User: The target is a bacterial TfoX N-terminal domain-containing protein, and the design is an 81-residue minibinder.

Target: MRPEVVAFLCSLPEVYVRRMFGADCFLVGGRMFAFAYGGYLVLRLPGREYGEALALPGARPFYLRPGVPFGRWVEVPEDMAAADPAFPLARAAYEAVLAEGPQRERRGVRRRRHHPSRI

Starting design: MPSEEEREKMKRMMVAIIIIFAQLIDDLEQVGLESEETMEELEELLEVIKELIEETKDPDFRRILEIMYEILLRKRREAQQ

The two are predicted to dock like this:
């Protein structure tokens, strides 16, 4: 993946990278909002930004099988992911996942997230 | 004819499925079953995996898909409690 894309995603607060099968997965709060695989950046987007991302040159719905879009994930070619129009969309993916984080606290109170030193 | 292209496409698909599977498991623990978006992705992934189990010729890929399918079915049953 283009270094400037990685640098941007890692500059977002509390973002970390988990490597899986040769893909770099970008997470915040234990939740993935993007991954880099096969020359694409794949973004998990809210509905409005999903439509905007599809307008980027070479972008398309993420397919787990041919012809069937999966959820609201969009794959963006690596060169386009490094272009100025893509950075606000990558940030939107991050912000959407971050905004969902508070719901987890209510689920964790019942059991405690197993303790502060959770691995 | 050579199925190199088909095998490479299947490998790419399997990597993508495993990544999405791992994120769905994390999402279910973090936001729980109250997220409609997470539940929709769970159902979509179940459908994709079920179809690929029937279509794949590679026994190793089928075994991996079957394991993921069973795990996702268990998560869905827990959601219906």
């Amino acid at each position: 993946m283009r270094p400037e894309v990685v640098a941007f995603l890692c500059s977002l607060p509390e973002v970390y990278v988990r490597r899986m099968f040769g893909a770099d997965c970008f997470l915040v709060g234990g939740r993935m909002f993007a991954f880099a695989y096969g020359g694409y950046l794949v973004l998990r987007l809210p509905g409005r930004e999903y439509g905007e991302a599809l307008a980027l040159p070479g972008a398309r719905p993420f397919y787990l099988r041919p012809g069937v879009p999966f959820g609201r994930w969009v794959e963006v070619p690596e060169d386009m992911a490094a272009a100025d129009p893509a950075f606000p969309l990558a940030r939107a993916a991050y912000e959407a996942v971050l905004a969902e984080g508070p719901q987890r606290e209510r689920r964790g109170v019942r059991r405690r997230r197993h303790h502060p030193s959770r691995i | 004819m050579p199925s190199e292209e088909e095998r490479e496409k299947m490998k790419r698909m399997m990597v993508a499925i495993i990544i999405i599977f791992a994120q769905l498991i994390d999402d279910l623990e973090q936001v729980g079953l109250e997220s409609e978006e997470t539940m929709e992705e769970l159902e979509e992934l179940l459908e994709v995996i079920k179809e690929l189990i029937e279509e794949t010729k590679d026994p190793d890929f089928r075994r991996i898909l079957e394991i993921m399918y069973e795990i996702l079915l268990r998560k869905r049953r827990e959601a219906q409690q």

How does the binder sit?

Model: All structures and outcomes here come from computation, not from measured binding. The binder's first helix lays Val15, Ala16, Ile19 and Ile20 against a hydrophobic target surface that includes Phe21, Met32, Phe35, Tyr37 and Phe62. Its second helix runs past target Phe70, with glutamates pairing with target Arg44, Arg65 and Arg72. This design is our first reference.

User: Binder Asp27 salt-bridges target Arg31, Gln30 grazes target Gly29 and Gly30, and Glu41 bonds to target Arg44 and Trp73. Do Asp27→Arg, Gln30→Ile and Glu41→Gly reduce affinity?

Model: Yes, the predicted drop is large, with no reliable pose. Removing two salt bridges and placing arginine beside arginine could explain it, though the mutations can't be judged separately.

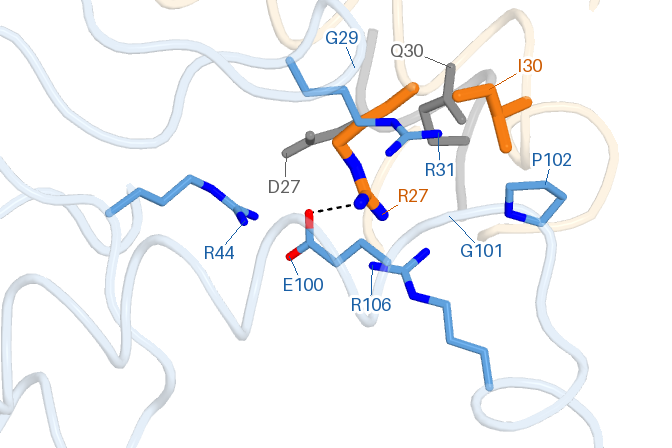
Gln30→Ile and Asp27→Arg near target Gly29, Arg31 and Arg44, with old side chains gray, new ones orange and target residues blue. Here and below, any dashes link polar atoms that lie close in one sampled model; the discussion ignores those that don't recur across predictions.

User: Binder Ala16 rests on target Phe62, and Glu37 pairs with target Arg72 near Glu100. Should I expect Ala16→Ser with Glu37→Phe to boost binding?

Model: No, expect a steep decline. The mutant finds no convincing placement. A hydroxyl may suit the aromatic surface poorly, and phenylalanine cannot replace a salt bridge.

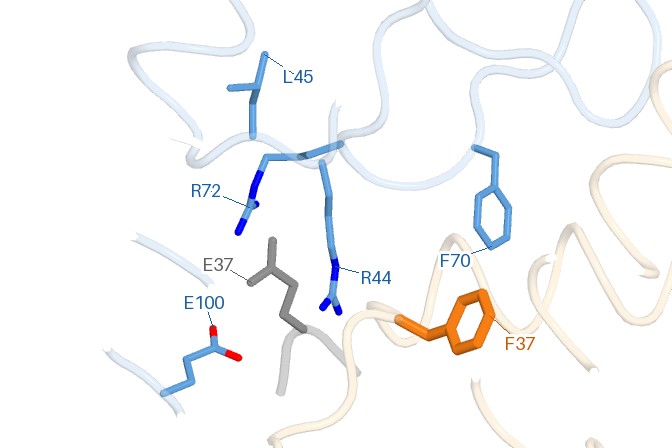
Glu37→Phe, overlaid on the reference pose, near target Arg44, Arg72 and Glu100.

User: Binder Arg12 lies against target Tyr37, Asp26 pairs with target Arg18, and Glu41 with target Arg44. How would Arg12→Met, Asp26→Tyr and Glu41→Lys fare?

Model: Likely far worse than the reference, with the pose uncertain. Lysine facing target Arg44 would turn attraction into repulsion, but the other mutations may contribute.

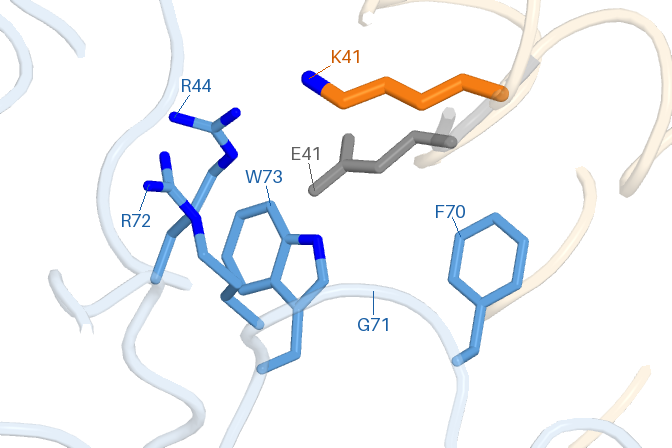
Glu41→Lys near target Arg44, Phe70 and Trp73.

User: Binder Val48 touches target Leu64 and Arg65. Rate Val48→Trp: helps, hurts, or neutral?

Model: Neutral, by prediction, so valine stays. Tryptophan keeps both partners, reaches target Pro66 and hydrogen-bonds to the Leu64 backbone. Binder Leu45 meanwhile leaves target Phe70, perhaps offsetting the gain.

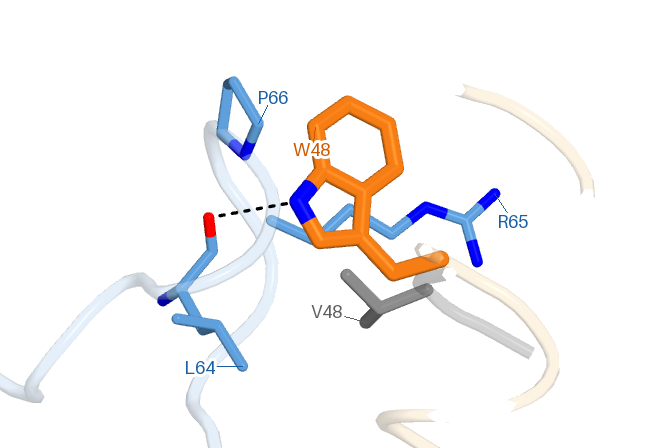
Val48→Trp beside target Leu64, Arg65 and Pro66.

User: Binder Ile18 sits against target Phe21, while Ile25 has no lasting contact. Do Ile18→Arg and Ile25→Val reduce affinity?

Model: No, they raise predicted affinity, and this mutant becomes the reference. Arginine still meets target Phe21, and binder Gln30 gains a hydrogen bond to the target Gly30 backbone, though some packing elsewhere disappears. Arginine can lie along an aromatic ring with its charge in water, but Val25 could matter too.

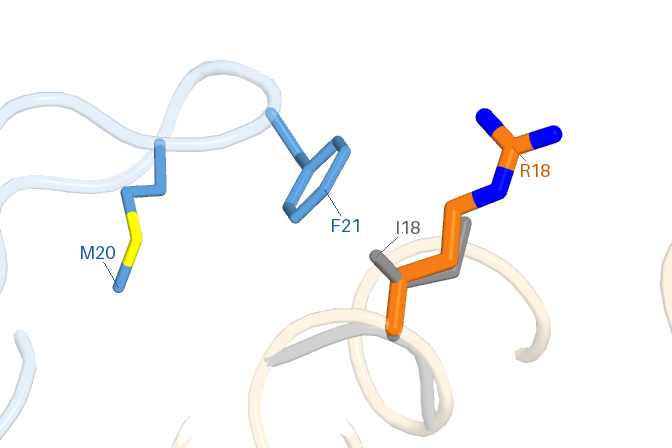
Ile18→Arg beside target Met20 and Phe21.

User: Binder Glu34 has no regular partner, Ser35 brushes target Glu100, and Glu44 contacts target Phe70 and the Gly71 backbone. Should I expect Glu34→Ile, Ser35→Val and Glu44→Asp to boost binding?

Model: No, expect a large decline, with a shifted pose. Aspartate keeps target Phe70 but loses the hydrogen bond to Gly71. The two new hydrophobic residues make no steady target contact and may distort the binder's loop.

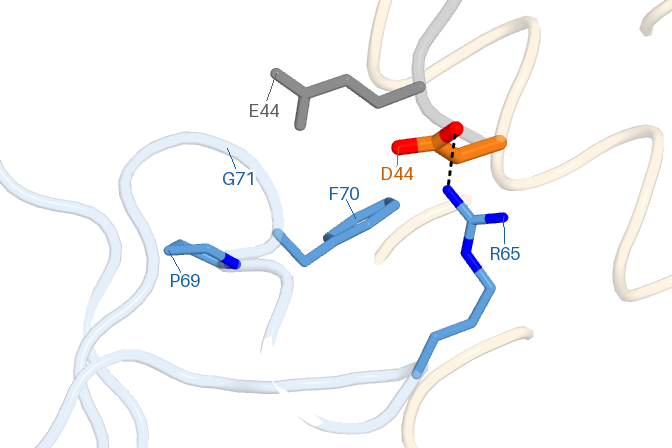
Glu44→Asp near target Pro69, Phe70 and Gly71.

User: Binder Ile17 now only skims target Leu64. How would Ile17→Leu compare?

Model: Likely worse than the reference. Leucine packs against target Leu64 and binder Leu45 regains target Phe70, while binder Met13 loses target Arg65. These contacts don't clearly explain the decline.

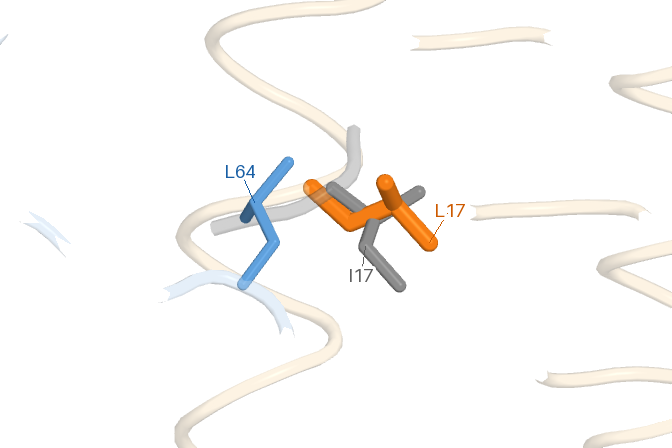
Ile17→Leu beside target Leu64.

User: Binder Glu29 and Gly32 have no steady partners, and Glu51 salt-bridges target Arg65. Rate Glu29→Ile, Gly32→Asn and Glu51→Arg.

Model: They hurt badly in the prediction, leaving no dependable pose. Repulsion from target Arg65 is one candidate; another is losing a glycine that may help the binder's loop turn.

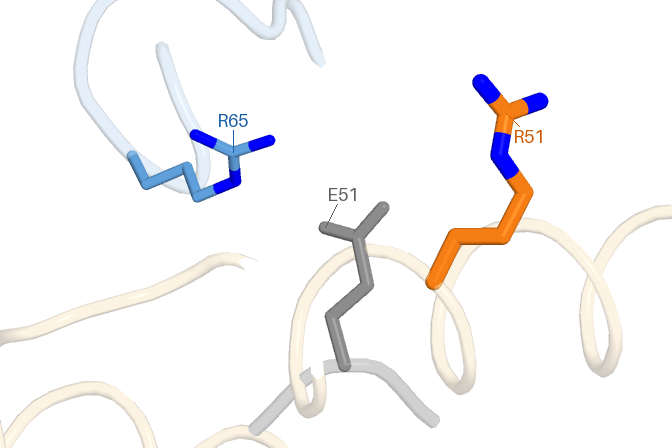
Glu51→Arg near target Arg65.

User: Binder Gln23 lies against target Met32 and Trp73. Does Gln23→Ser reduce affinity?

Model: No, computed affinity rises, making this the reference. Serine keeps target Met32 and hydrogen-bonds to target Arg44. Binder Ile17 and Ile20 settle onto target Leu64, and Leu45 onto target Phe70, suggesting that a smaller side chain lets the helices seat better.

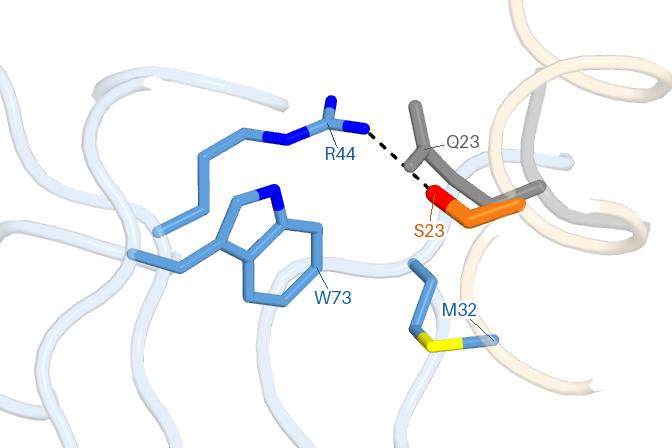
Gln23→Ser among target Met32, Arg44 and Trp73.

User: Binder Ala22 touches target Met20, Glu44 contacts target Phe70 and Gly71, and Glu51 pairs with target Arg65. Should I expect Ala22→Val, Glu44→His and Glu51→Asp to boost binding?

Model: Yes, a boost is likely, and all three carry forward. Valine reaches both target Met20 and Phe21, and histidine covers target Val68 and Phe70. Aspartate hardly reaches target Arg65, and binder Ser23 loses its hydrogen bond, so added packing plausibly outweighs lost polar contacts. Histidine also lacks the bond to target Gly71, which therefore seems dispensable.

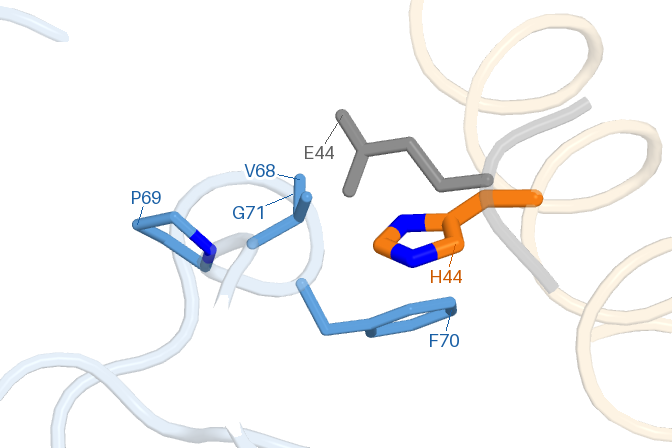
Glu44→His beside target Val68, Phe70 and Gly71.

User: Binder Ala16 touches target Phe62, Asp27 pairs with target Arg31 and Arg44, and Leu52 leans on target Arg65. How would Ala16→Leu, Asp27→Asn and Leu52→Val fare?

Model: Likely better than the reference, which this mutant replaces. Leucine spans target Phe35, Tyr37 and Phe62. Asparagine trades the salt bridges for a hydrogen bond to target Arg31, and valine largely withdraws from target Arg65. Filling the aromatic patch is a plausible cause, though untested alone.

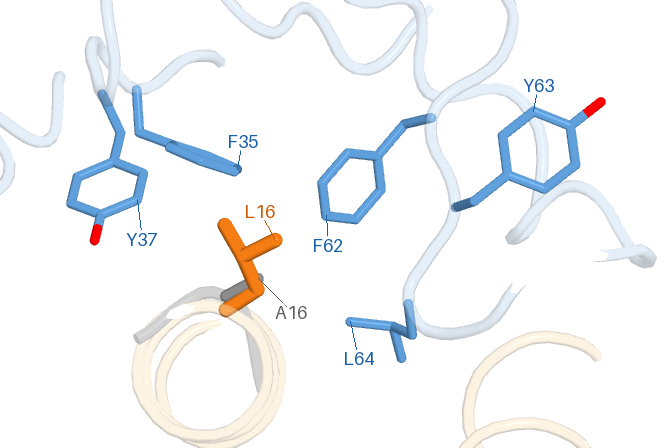
Ala16→Leu among target Phe35, Tyr37 and Phe62.

User: Binder Ile19 contacts target Ala23, Met32 and Phe35, Asn27 bonds to target Arg31, and Glu55 pairs with target Arg65. Rate Ile19→Val, Asn27→Gln and Glu55→Thr.

Model: Neutral in the model, so the reference stands. Valine keeps target Met32 and Phe35, swapping Ala23 for Cys25. Glutamine makes only glancing contacts and threonine none that last, but binder Gln30 now bonds to target Arg31, possibly compensating.

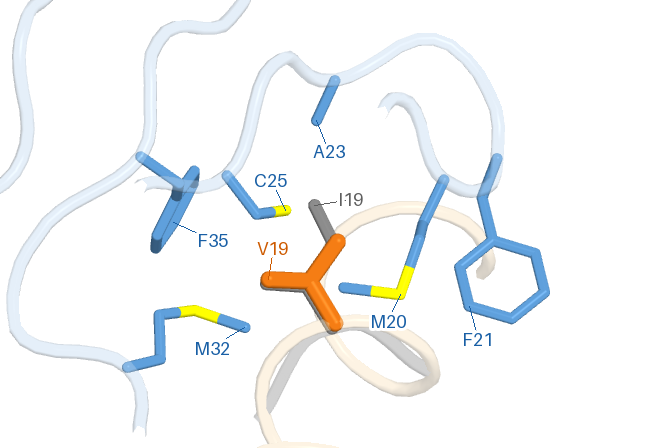
Ile19→Val near target Ala23, Cys25, Met32 and Phe35.

User: Binder Met68 and Ala79, in the third helix, have no steady target contact. Do Met68→Val and Ala79→Asp reduce affinity?

Model: Yes, the predicted loss is large, and no clear pose emerges. Interface contacts can't explain it. Valine and aspartate favor helices less than the residues they replace, so the fold may suffer.

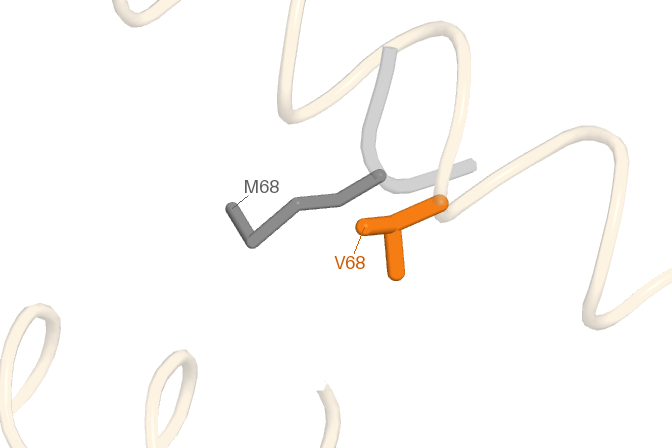
Met68→Val, with no target residue near enough to draw.

User: Binder Asp26 now just grazes target Gly30, and Ser35 hydrogen-bonds to target Glu100. Should I expect Asp26→Leu and Ser35→Asn to boost binding?

Model: No, expect no change, and neither is kept. Asparagine preserves the bond to target Glu100 and leucine remains peripheral, so this looks like an even exchange.

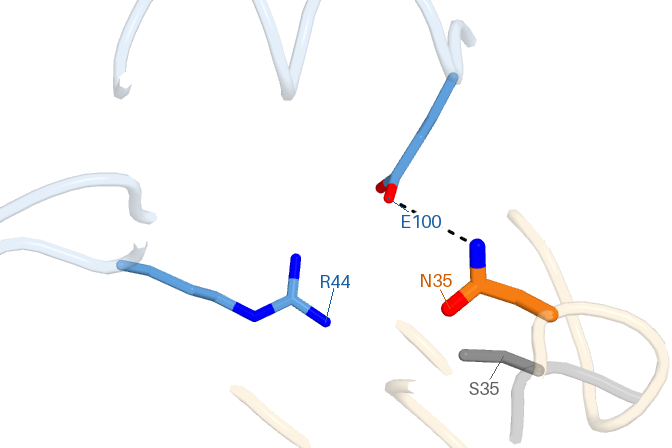
Ser35→Asn near target Arg44 and Glu100.

User: Binder Gln30 bonds to the backbone of target Gly29 and Gly30 and rests on target Arg31, while Ala79 has no partner. How would Gln30→Gly with Ala79→Asp compare?

Model: Likely much worse than the reference, without a trustworthy pose. Glycine removes the side chain and may loosen the helix, but Ala79→Asp recurs here and could be responsible.

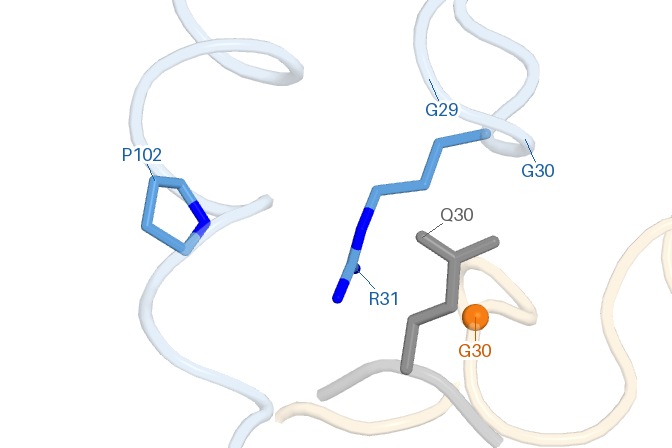
Gln30→Gly near target Gly29, Gly30 and Arg31.

User: Binder Glu41 contacts target Arg44, Phe70 and Trp73, and in this reference Asp51 salt-bridges target Arg65. Rate Glu41→Ile with Asp51→Glu.

Model: They hurt severely by prediction, and the pose is unresolved. Earlier references accommodate Glu51, so suspicion falls on isoleucine, which can form neither the salt bridge to target Arg44 nor the hydrogen bond to Trp73.

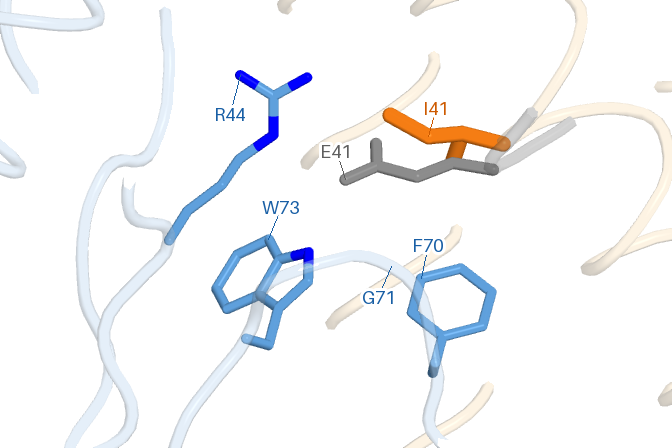
Glu41→Ile, overlaid on the reference pose, near target Arg44, Phe70 and Trp73.

User: Binder Glu37 touches target Arg44 and pairs with Arg72, while Met68 and Ala79 lack target partners. Do Glu37→Thr, Met68→Val and Ala79→Asp reduce affinity?

Model: Yes, modelled affinity falls sharply, with no credible placement. Threonine cannot keep the salt bridge, but the other two mutations give a similar decline without it, so this says little about position 37.

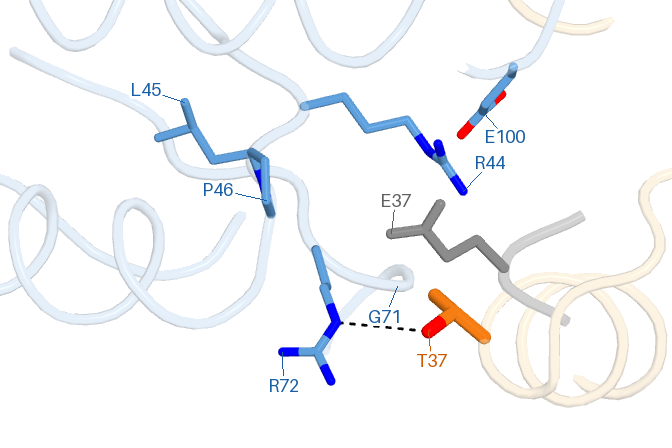
Glu37→Thr near target Arg44, Arg72 and Glu100.

User: Which design comes out best?

Model: The one carrying Ala16→Leu, Ile18→Arg, Ala22→Val, Gln23→Ser, Ile25→Val, Asp27→Asn, Glu44→His, Glu51→Asp and Leu52→Val. It is predicted to bind far better than the start, with a confidently modelled interface.

Final design: MPSEEEREKMKRMMVLIRIIFVSLVDNLEQVGLESEETMEELEHLLEVIKDVIEETKDPDFRRILEIMYEILLRKRREAQQ

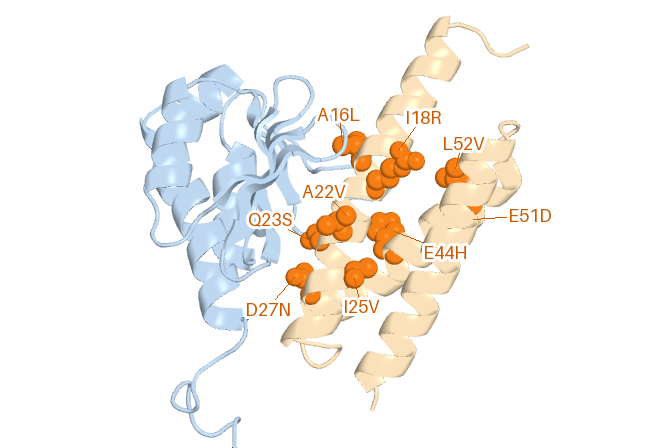
The whole final complex, with the target pale blue, the binder pale orange and side chains that differ from the start as orange spheres.

User: What does this target want from a binder?

Model: The predictions favor a hydrophobic first-helix face: binder Val15, Leu16, Ile19, Ile20 and Val22 covering target Met20, Phe21, Met32, Phe35, Tyr37, Phe62 and Trp73. Small serine beats glutamine at binder position 23, and isoleucine beats leucine at 17. Binder Arg18 and His44 suit target Phe21 and Phe70, though neither is tested alone.

Around that core, they favor acidic binder residues facing target arginines, especially Glu41 at Arg44, with Glu37 at Arg72 and an acid at position 51 near Arg65. Binder Asn27 and Gln30 supply hydrogen bonds around target Gly29 to Arg31, and serine or asparagine at 35 serves target Glu100.

They discourage replacing Glu41 or Glu37, putting positive charges opposite those arginines, and introducing Ala79→Asp, although each warning rests on combined mutations. Extra bulk at binder position 48 brings no predicted gain, and even positions away from the target deserve care.